# Substitutions in a nanobody designed against a DUF952 domain-containing protein

A helix-borne tryptophan is the largest residue of the site examined here, a surface of helices, strands and loops on a DUF952 domain-containing protein from Anaerolineae. The binder was a nanobody (VHH) of 122 residues. Neither structures nor outcomes were measured: both were inferred from computed models of the complex.

Target sequence, which may be one domain of the protein: MNIYHIVTAGTWREALEYGTYNADTLKNEGFIHCCTLTQIAGVKEMWFKGISDLLQLEIDPQLLSSDLKYEDSHQTGELFPHIYGPLNLDAVIKVTVCE

Starting nanobody: QVQLQESGGGLVQAGGSLRLSCAASGRTSSIKIMGWFRQAPGKEREFVAAVLAESDYTYNADSVKGRFTISRDNAKNTVSLQMNSLKPEDTAVYYCAANIRLTIRAEDFAYWGQGTQVTVSS

Co-folded model of the target and the binder:
């Protein structure tokens, strides 16, 4: 089951230049926030409303080098996929421009 | 095991347009990214534009944003670079490149074309 991550185009460019993607939440919370296909619309509305230049990363969890856990860190009653470590770029199989 | 065949290049006046093409052949199913680099005399090879193989995302260097458009035809494993509003500082040898990992760093690309000269005169 593929998972998804929303990121600005600028942050994604930095990841391509650096060679891995290290979201700020990795330092602050210990993991990268992701979502399932059905969760994408809600995440965009809740956290990314009014933000332009967003990209949607499609990630194959079988290609991840870091641990993946499904957790309810926002107390929504719904489990979200969390990547506990850097996102290796090999795991990103598709990049789509949001909106 | 991947071969890149370039076409295009040449002399064009400032403000003009030129289109480069690059076809990939061989074991292309592993390619994740294709793009263009350029190298002017006395300078290091620099990134110009790229497109991901299984994506609608394209990426342009800031210096060419709005002027150059990269596109791909996955059925033919080709990428093209439409260069509009050309400037003398766009003069360089343009190289097609491909890689099996996502990158825009020249040192990470495994496959390269032979290069084609683009000369922009005033």
């Amino acid at each position: 089951m593929n998972i998804y991550h929303i990121v600005t185009a600028g942050t994604w460019r930095e990841a391509l230049e650096y060679g891995t993607y290290n979201a700020d939440t990795l330092k602050n919370e210990g993991f990268i926030h992701c979502c399932t296909l059905t969760q994408i619309a809600g995440v965009k509305e809740m956290w990314f409303k009014g933000i332009s230049d967003l990209l949607q990363l499609e990630i194959d969890p079988q290609l991840l080098s870091s641990d993946l856990k499904y957790e309810d860190s926002h107390q929504t009653g719904e489990l979200f996929p969390h990547i506990y470590g850097p996102l290796n770029l090999d795991a990103v199989i598709k990049v789509t421009v949001c909106e | 095991q991947v071969q890149l065949q370039e076409s295009g290049g040449g002399l064009v006046q400032a403000g003009g347009s030129l289109r480069l093409s690059c076809a990939a052949s061989g074991r292309t199913s592993s390619i994740k990214i294709m793009g263009w680099f350029r190298q002017a005399p006395g300078k290091e090879r620099e990134f110009v534009a790229a497109v991901l193989a299984e994506s609608d995302y394209t990426y342009n260097a800031d210096s060419v944003k709005g002027r150059f458009t990269i596109s791909r035809d996955n059925a033919k494993n080709t990428v093209s670079l439409q260069m509009n509003s050309l400037k003398p500082e766009d003069t360089a040898v343009y190289y097609c490149a491909a890689n099996i990992r996502l990158t825009i760093r020249a040192e990470d690309f495994a496959y390269w074309g032979q290069g084609t000269q683009v000369t922009v005169s005033s």

Numbering is sequential along each chain, rather than following an antibody scheme. In the starting model, CDR2 lay against the target's strands: L52 and S55 met target V95, D56 met T96, and Y57 met L55, V95 and V97. In CDR3, R101 formed a salt bridge with target D90, L102 rested on V92, I104 on L16 and E17, and R105 on E17. Each step was applied to the best design so far, termed the baseline, and compared with it.

## S55→A/R105→K

S55→A/R105→K was a large loss for predicted binding. The CDR2 serine had hydrogen-bonded to the backbone of target V95, and the CDR3 arginine had lain against target E17. Alanine lacks the hydroxyl, while lysine keeps the charge on a smaller group. The variant could not be placed reliably, and neither substitution could be singled out.

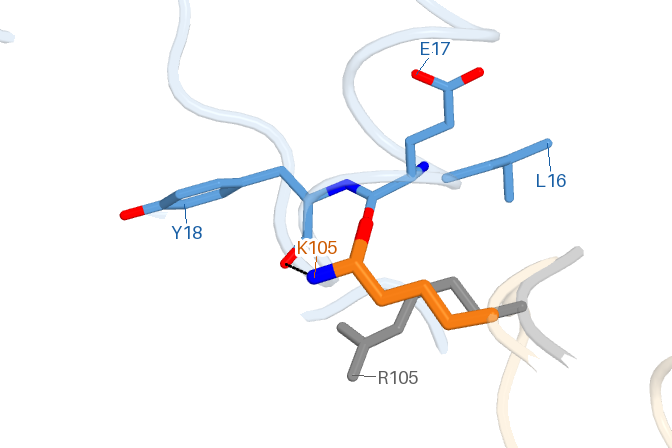
R105→K beside target L16, E17 and Y18, with the old side chain in gray, the new one in orange and the target's residues in blue. In every panel, a dashed line is a polar contact in that particular model; the discussion ignores those that don't recur across predictions.

## S55→A/D56→R

Relative to the baseline, S55→A/D56→R was predicted to bind far worse. Besides removing the serine hydroxyl, it replaced the short CDR2 acid touching target T96 with a long, positive side chain. No dependable binding geometry emerged, so the role of the charge reversal remained unknown.

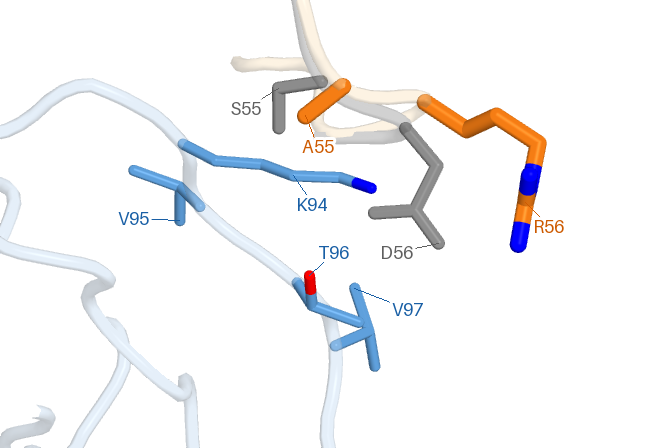
S55→A/D56→R near target K94, V95, T96 and V97, with the variant laid onto the earlier design's pose.

## D56→G/R105→K

After D56→G/R105→K, the binder was expected to hold the target much more loosely. Glycine removed the side chain that met target T96, and lysine again replaced the arginine at target E17. The model did not settle on a placement, although S55 was intact.

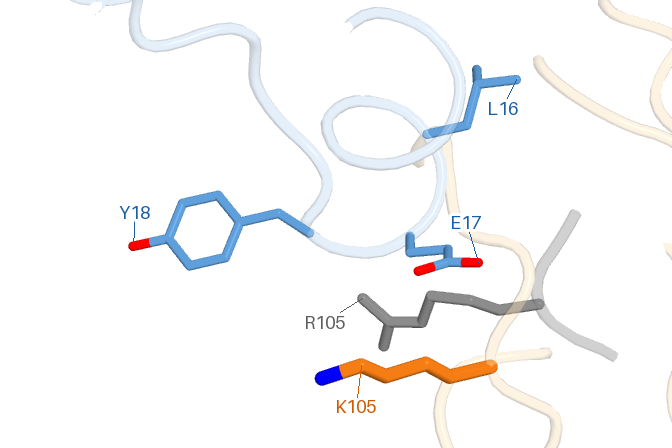
R105→K beside target L16, E17 and Y18.

## S55→A

For the S55→A variant, predicted binding deteriorated, and its position on the target became uncertain. This suggested that, in the starting context, the serine's hydrogen bond to target V95 helped to locate CDR2.

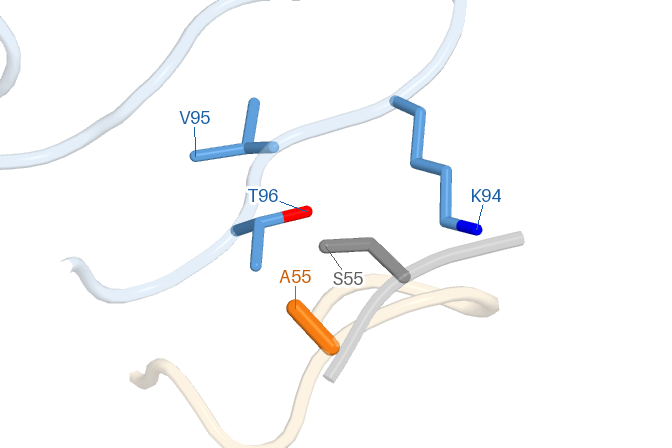
S55→A beside target K94, V95 and T96.

## L102→N

L102→N was binding-neutral in the prediction. The CDR3 leucine had made a nonpolar contact with target V92. Asparagine instead hydrogen-bonded to the backbone of target L89 and V92 and rested against L89, while binder I104 gained a main-chain hydrogen bond with target L16. The polar gains may have only offset the lost hydrophobic contact. The baseline was unchanged.

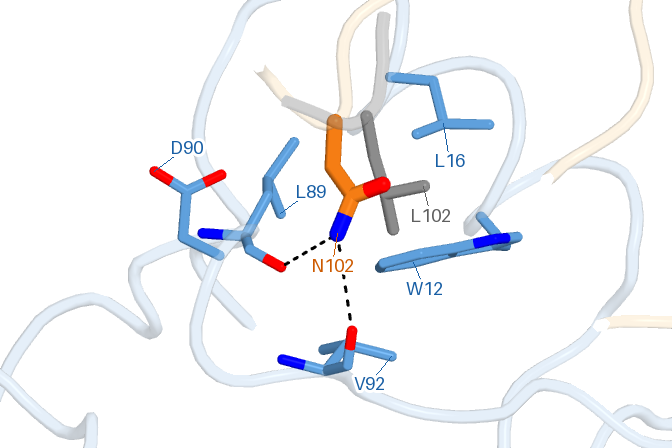
L102→N among target W12, L16, L89, D90 and V92.

## S55→G/Y57→K

Compared with the baseline, S55→G/Y57→K was predicted to bind far worse. It removed the serine's side chain at target V95 and exchanged the CDR2 ring covering target L55, V95 and V97 for a flexible, charged chain. Lysine would seem ill-suited to that nonpolar patch, but the substitutions came together and no reliable complex was obtained.

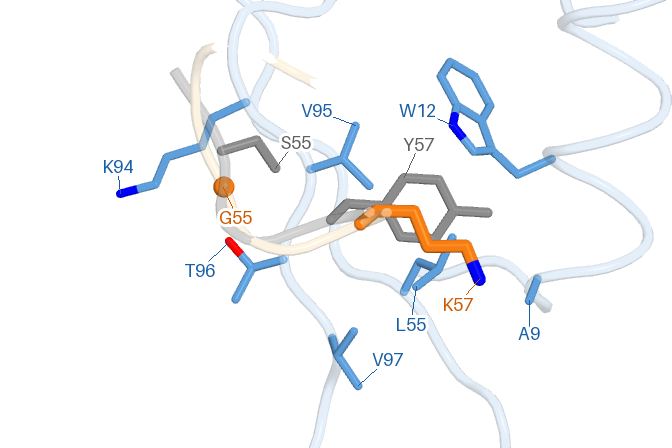
S55→G/Y57→K near target A9, W12, L55 and K94 to V97.

## S55→A/Y59→W

With S55→A/Y59→W, the modelled hold on the target was much looser. Y59, in CDR2, had made no consistent contact, and the variant's placement was too uncertain to show what the larger ring did. The contacts therefore did not explain why this pair fell further than S55→A alone.

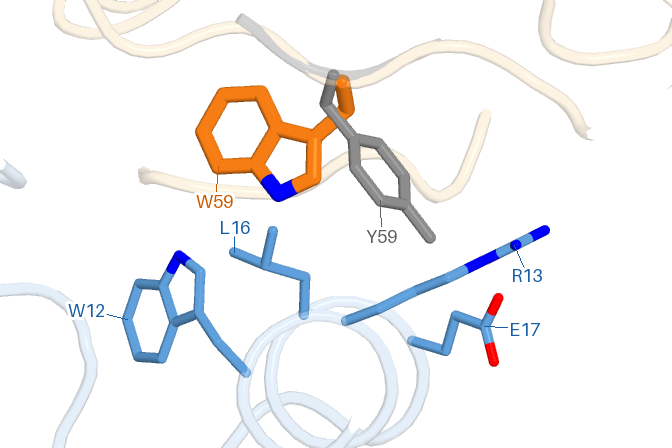
Y59→W near target W12, R13, L16 and E17, with the variant laid onto the earlier design's pose.

## S55→A/L102→N

For the S55→A/L102→N variant, predicted binding improved greatly. In place of the serine's hydrogen bond, A55 paired its main chain with that of target V95 and touched V95 and T96. N102 again bonded to the backbone of target L89 and V92, and lay against W12 as well as L89. Elsewhere, binder K32 gained a hydrogen bond to the backbone of target I93, I33 reached target L16 and E54 reached target K94, while L52 left V95.

Separately, these substitutions had been unfavorable and neutral, so the gain belonged to the combination. Plausibly, asparagine anchored CDR3 while alanine allowed CDR2 to settle against the strand. This variant became the baseline.

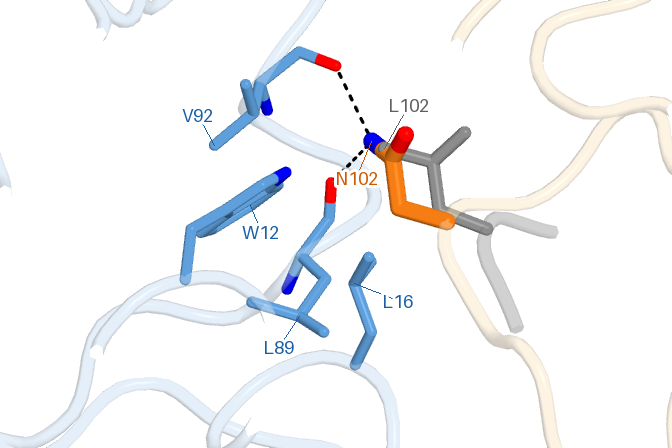
L102→N among target W12, L16, L89 and V92.

## R105→K

R105→K was a loss for predicted binding. In the new baseline, the arginine lay against target E17 and hydrogen-bonded to the backbone of Y18. Lysine kept only the E17 contact. Positive charge alone thus seemed insufficient, probably because the guanidinium group offers greater reach and more hydrogen-bond donors.

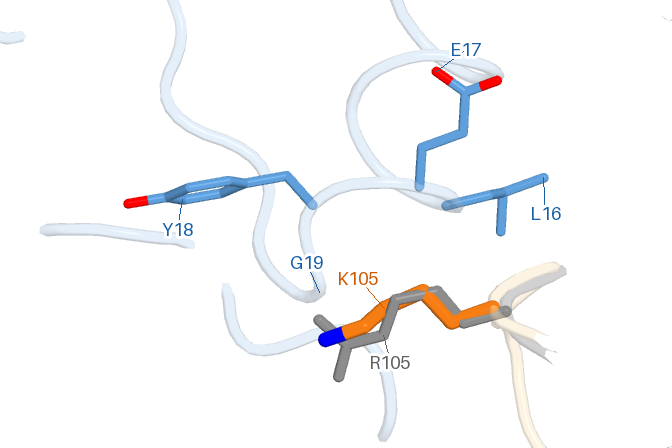
R105→K beside target L16, E17, Y18 and G19.

## T103→G

Relative to the baseline, T103→G was predicted to bind far better. The CDR3 threonine had hydrogen-bonded to the backbone of target L16, whereas glycine only grazed that residue, so the contacts did not account for the gain. Glycine may have relieved crowding or permitted a more favorable turn between N102 and I104. The substitution was carried forward into the baseline.

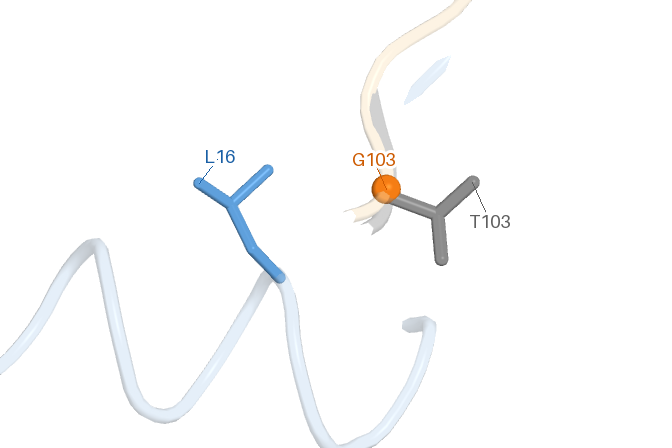
T103→G beside target L16.

## E54→T/R101→V

After E54→T/R101→V, the binder was expected to hold the target more loosely. E54 in CDR2 had formed a salt bridge with target K94, and R101 in CDR3 another with target D90. Threonine still touched K94 and bonded to the backbone of target V95, but valine made no lasting contact, and binder K32 lost its bond to target I93. The loss of charge pairing was a likely cause, although the cost could not be divided between the positions.

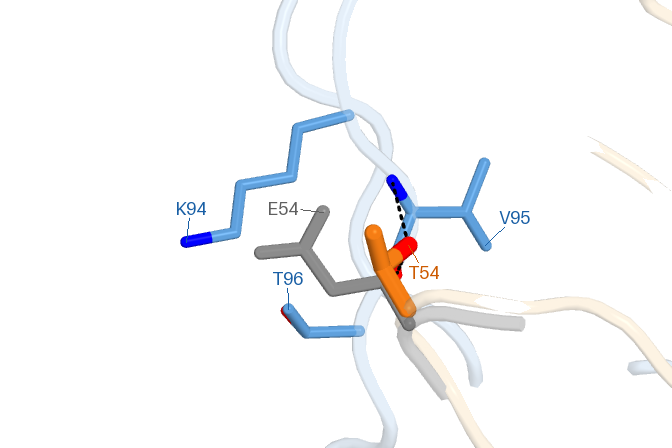
E54→T beside target K94, V95 and T96.

## E54→Y/Y57→M

For the E54→Y/Y57→M variant, predicted binding deteriorated sharply. Tyrosine at 54 gave up the salt bridge with target K94 and lay against V95. Y57 had by now come to rest on target A9, D53 and L55, hydrogen-bonding to D53; methionine kept only A9 and L55. Binder K32, I33 and A55 also lost their links to target I93, L16 and V95, respectively. Together, the substitutions appeared to disturb the seating of both CDR1 and CDR2.

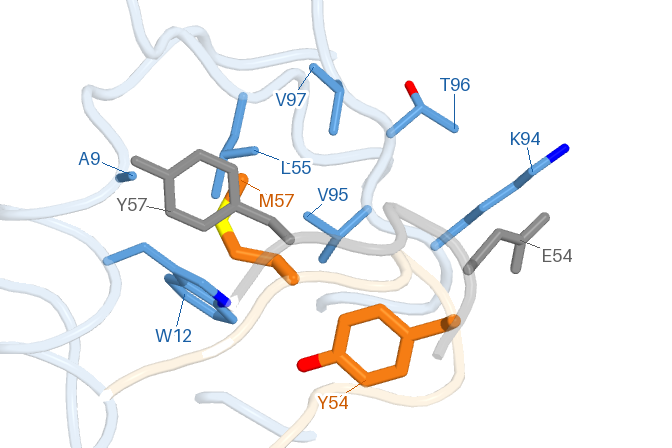
E54→Y/Y57→M near target A9, W12, L55 and K94 to V97.

## N102→K

N102→K was a large loss for predicted binding, and left the complex poorly defined. Asparagine had fitted against target W12 and L89 while bonding to the backbone of L89 and V92. A longer, charged side chain probably could not be accommodated in a recess that had accepted the compact, neutral leucine and asparagine.

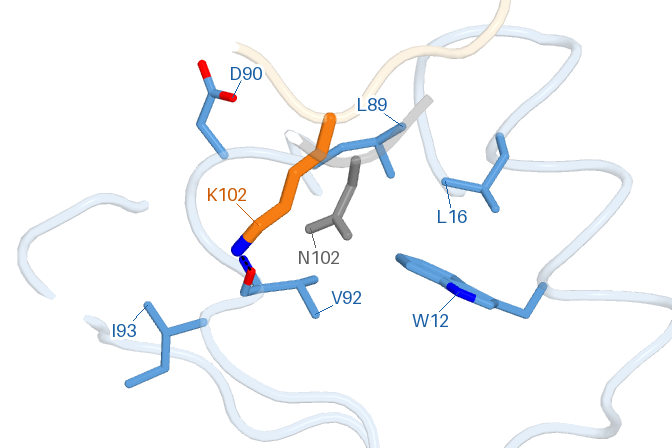
N102→K among target W12, L16, L89, D90, V92 and I93.

## K32→S

Against the baseline, K32→S was predicted to bind far worse, with no trustworthy placement. The CDR1 lysine had hydrogen-bonded to the backbone of target I93. Serine can also donate a hydrogen bond, but was presumably too short to span the gap.

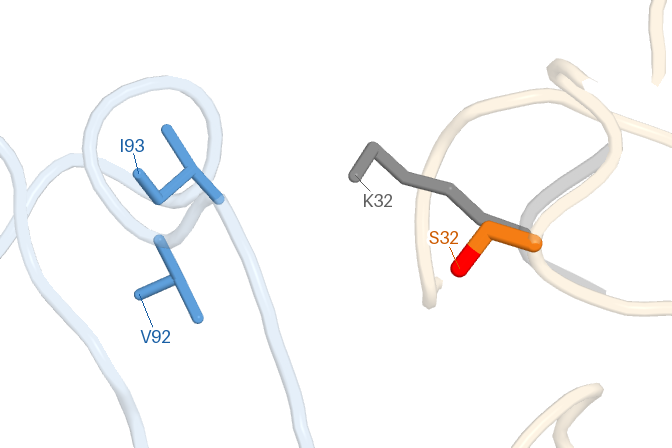
K32→S near target V92 and I93, with the variant laid onto the earlier design's pose.

## A55→L

After A55→L, the modelled hold on the target was much looser. Alanine had touched only target T96 with its side chain, whereas leucine spread over V95, T96 and V97. However, the main-chain hydrogen bond with V95 disappeared, as did the contact between binder E54 and target K94. The added bulk probably held CDR2 away from the strand.

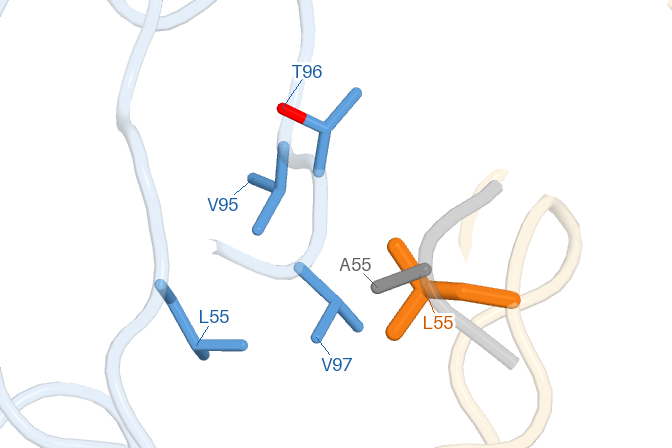
A55→L beside target L55, V95, T96 and V97.

## Y59→F

For the Y59→F variant, predicted binding deteriorated. Although initially uninvolved, Y59 now lay against target A9 and R13 and hydrogen-bonded to the backbone of A9. Phenylalanine preserved the ring contacts but not that bond, which pointed to the hydroxyl as the missing contribution.

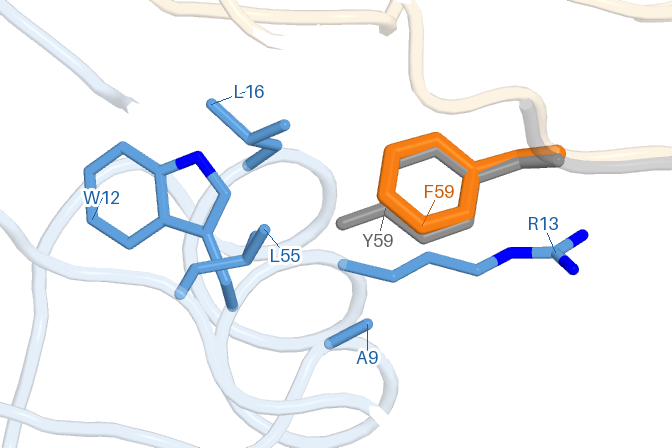
Y59→F near target A9, W12, R13, L16 and L55.

## G103→L/D108→G

G103→L/D108→G was a large loss for predicted binding. Both original CDR3 residues had only brushed target L16. Leucine made marginal contact with target L16, E17 and G19, and G108 had no consistent partner. New contacts from binder N102 to target L16, and from R105 to the backbone of target E17, did not explain the decline. Bulk at 103 may have distorted the loop, consistent with glycine's advantage over threonine, but a contribution from D108→G could not be excluded.

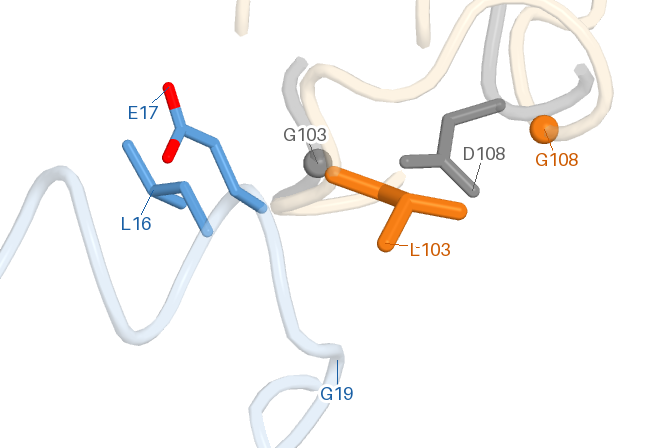
G103→L/D108→G near target L16, E17 and G19.

## The resulting design and the preferences of the site

The best design overall carried S55→A/L102→N/T103→G. It was predicted to bind far better than the starting nanobody, and its interface was modelled with confidence.

Final sequence: QVQLQESGGGLVQAGGSLRLSCAASGRTSSIKIMGWFRQAPGKEREFVAAVLAEADYTYNADSVKGRFTISRDNAKNTVSLQMNSLKPEDTAVYYCAANIRNGIRAEDFAYWGQGTQVTVSS

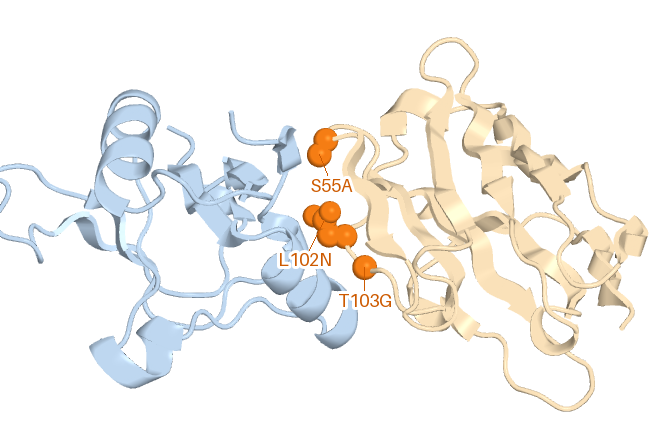
The whole final complex, with the target in pale blue, the binder in pale orange and the side chains that differ from the start as orange spheres.

The predictions favored a binder that engaged the target's exposed backbone. Along the strand, this meant a long donor at binder position 32 for target I93, and alanine at 55 for close pairing with V95. Alanine was favored only alongside asparagine at 102, whose compact amide reached the backbone of target L89 and V92 beside W12. Glycine was preferred at 103, arginine at 105 for target E17 and Y18, and tyrosine at 59 for target A9 and R13.

The models also supported retaining E54 and R101 opposite target K94 and D90, and Y57 against target A9, D53 and L55, although these were changed only in pairs. Binder I33 and I104 supplied nonpolar contact with target L16 and were never varied. The predictions argued against bulk at 55 and probably 103, lysine at 102 or 105, a short side chain at 32, and removal of the hydroxyl at 59.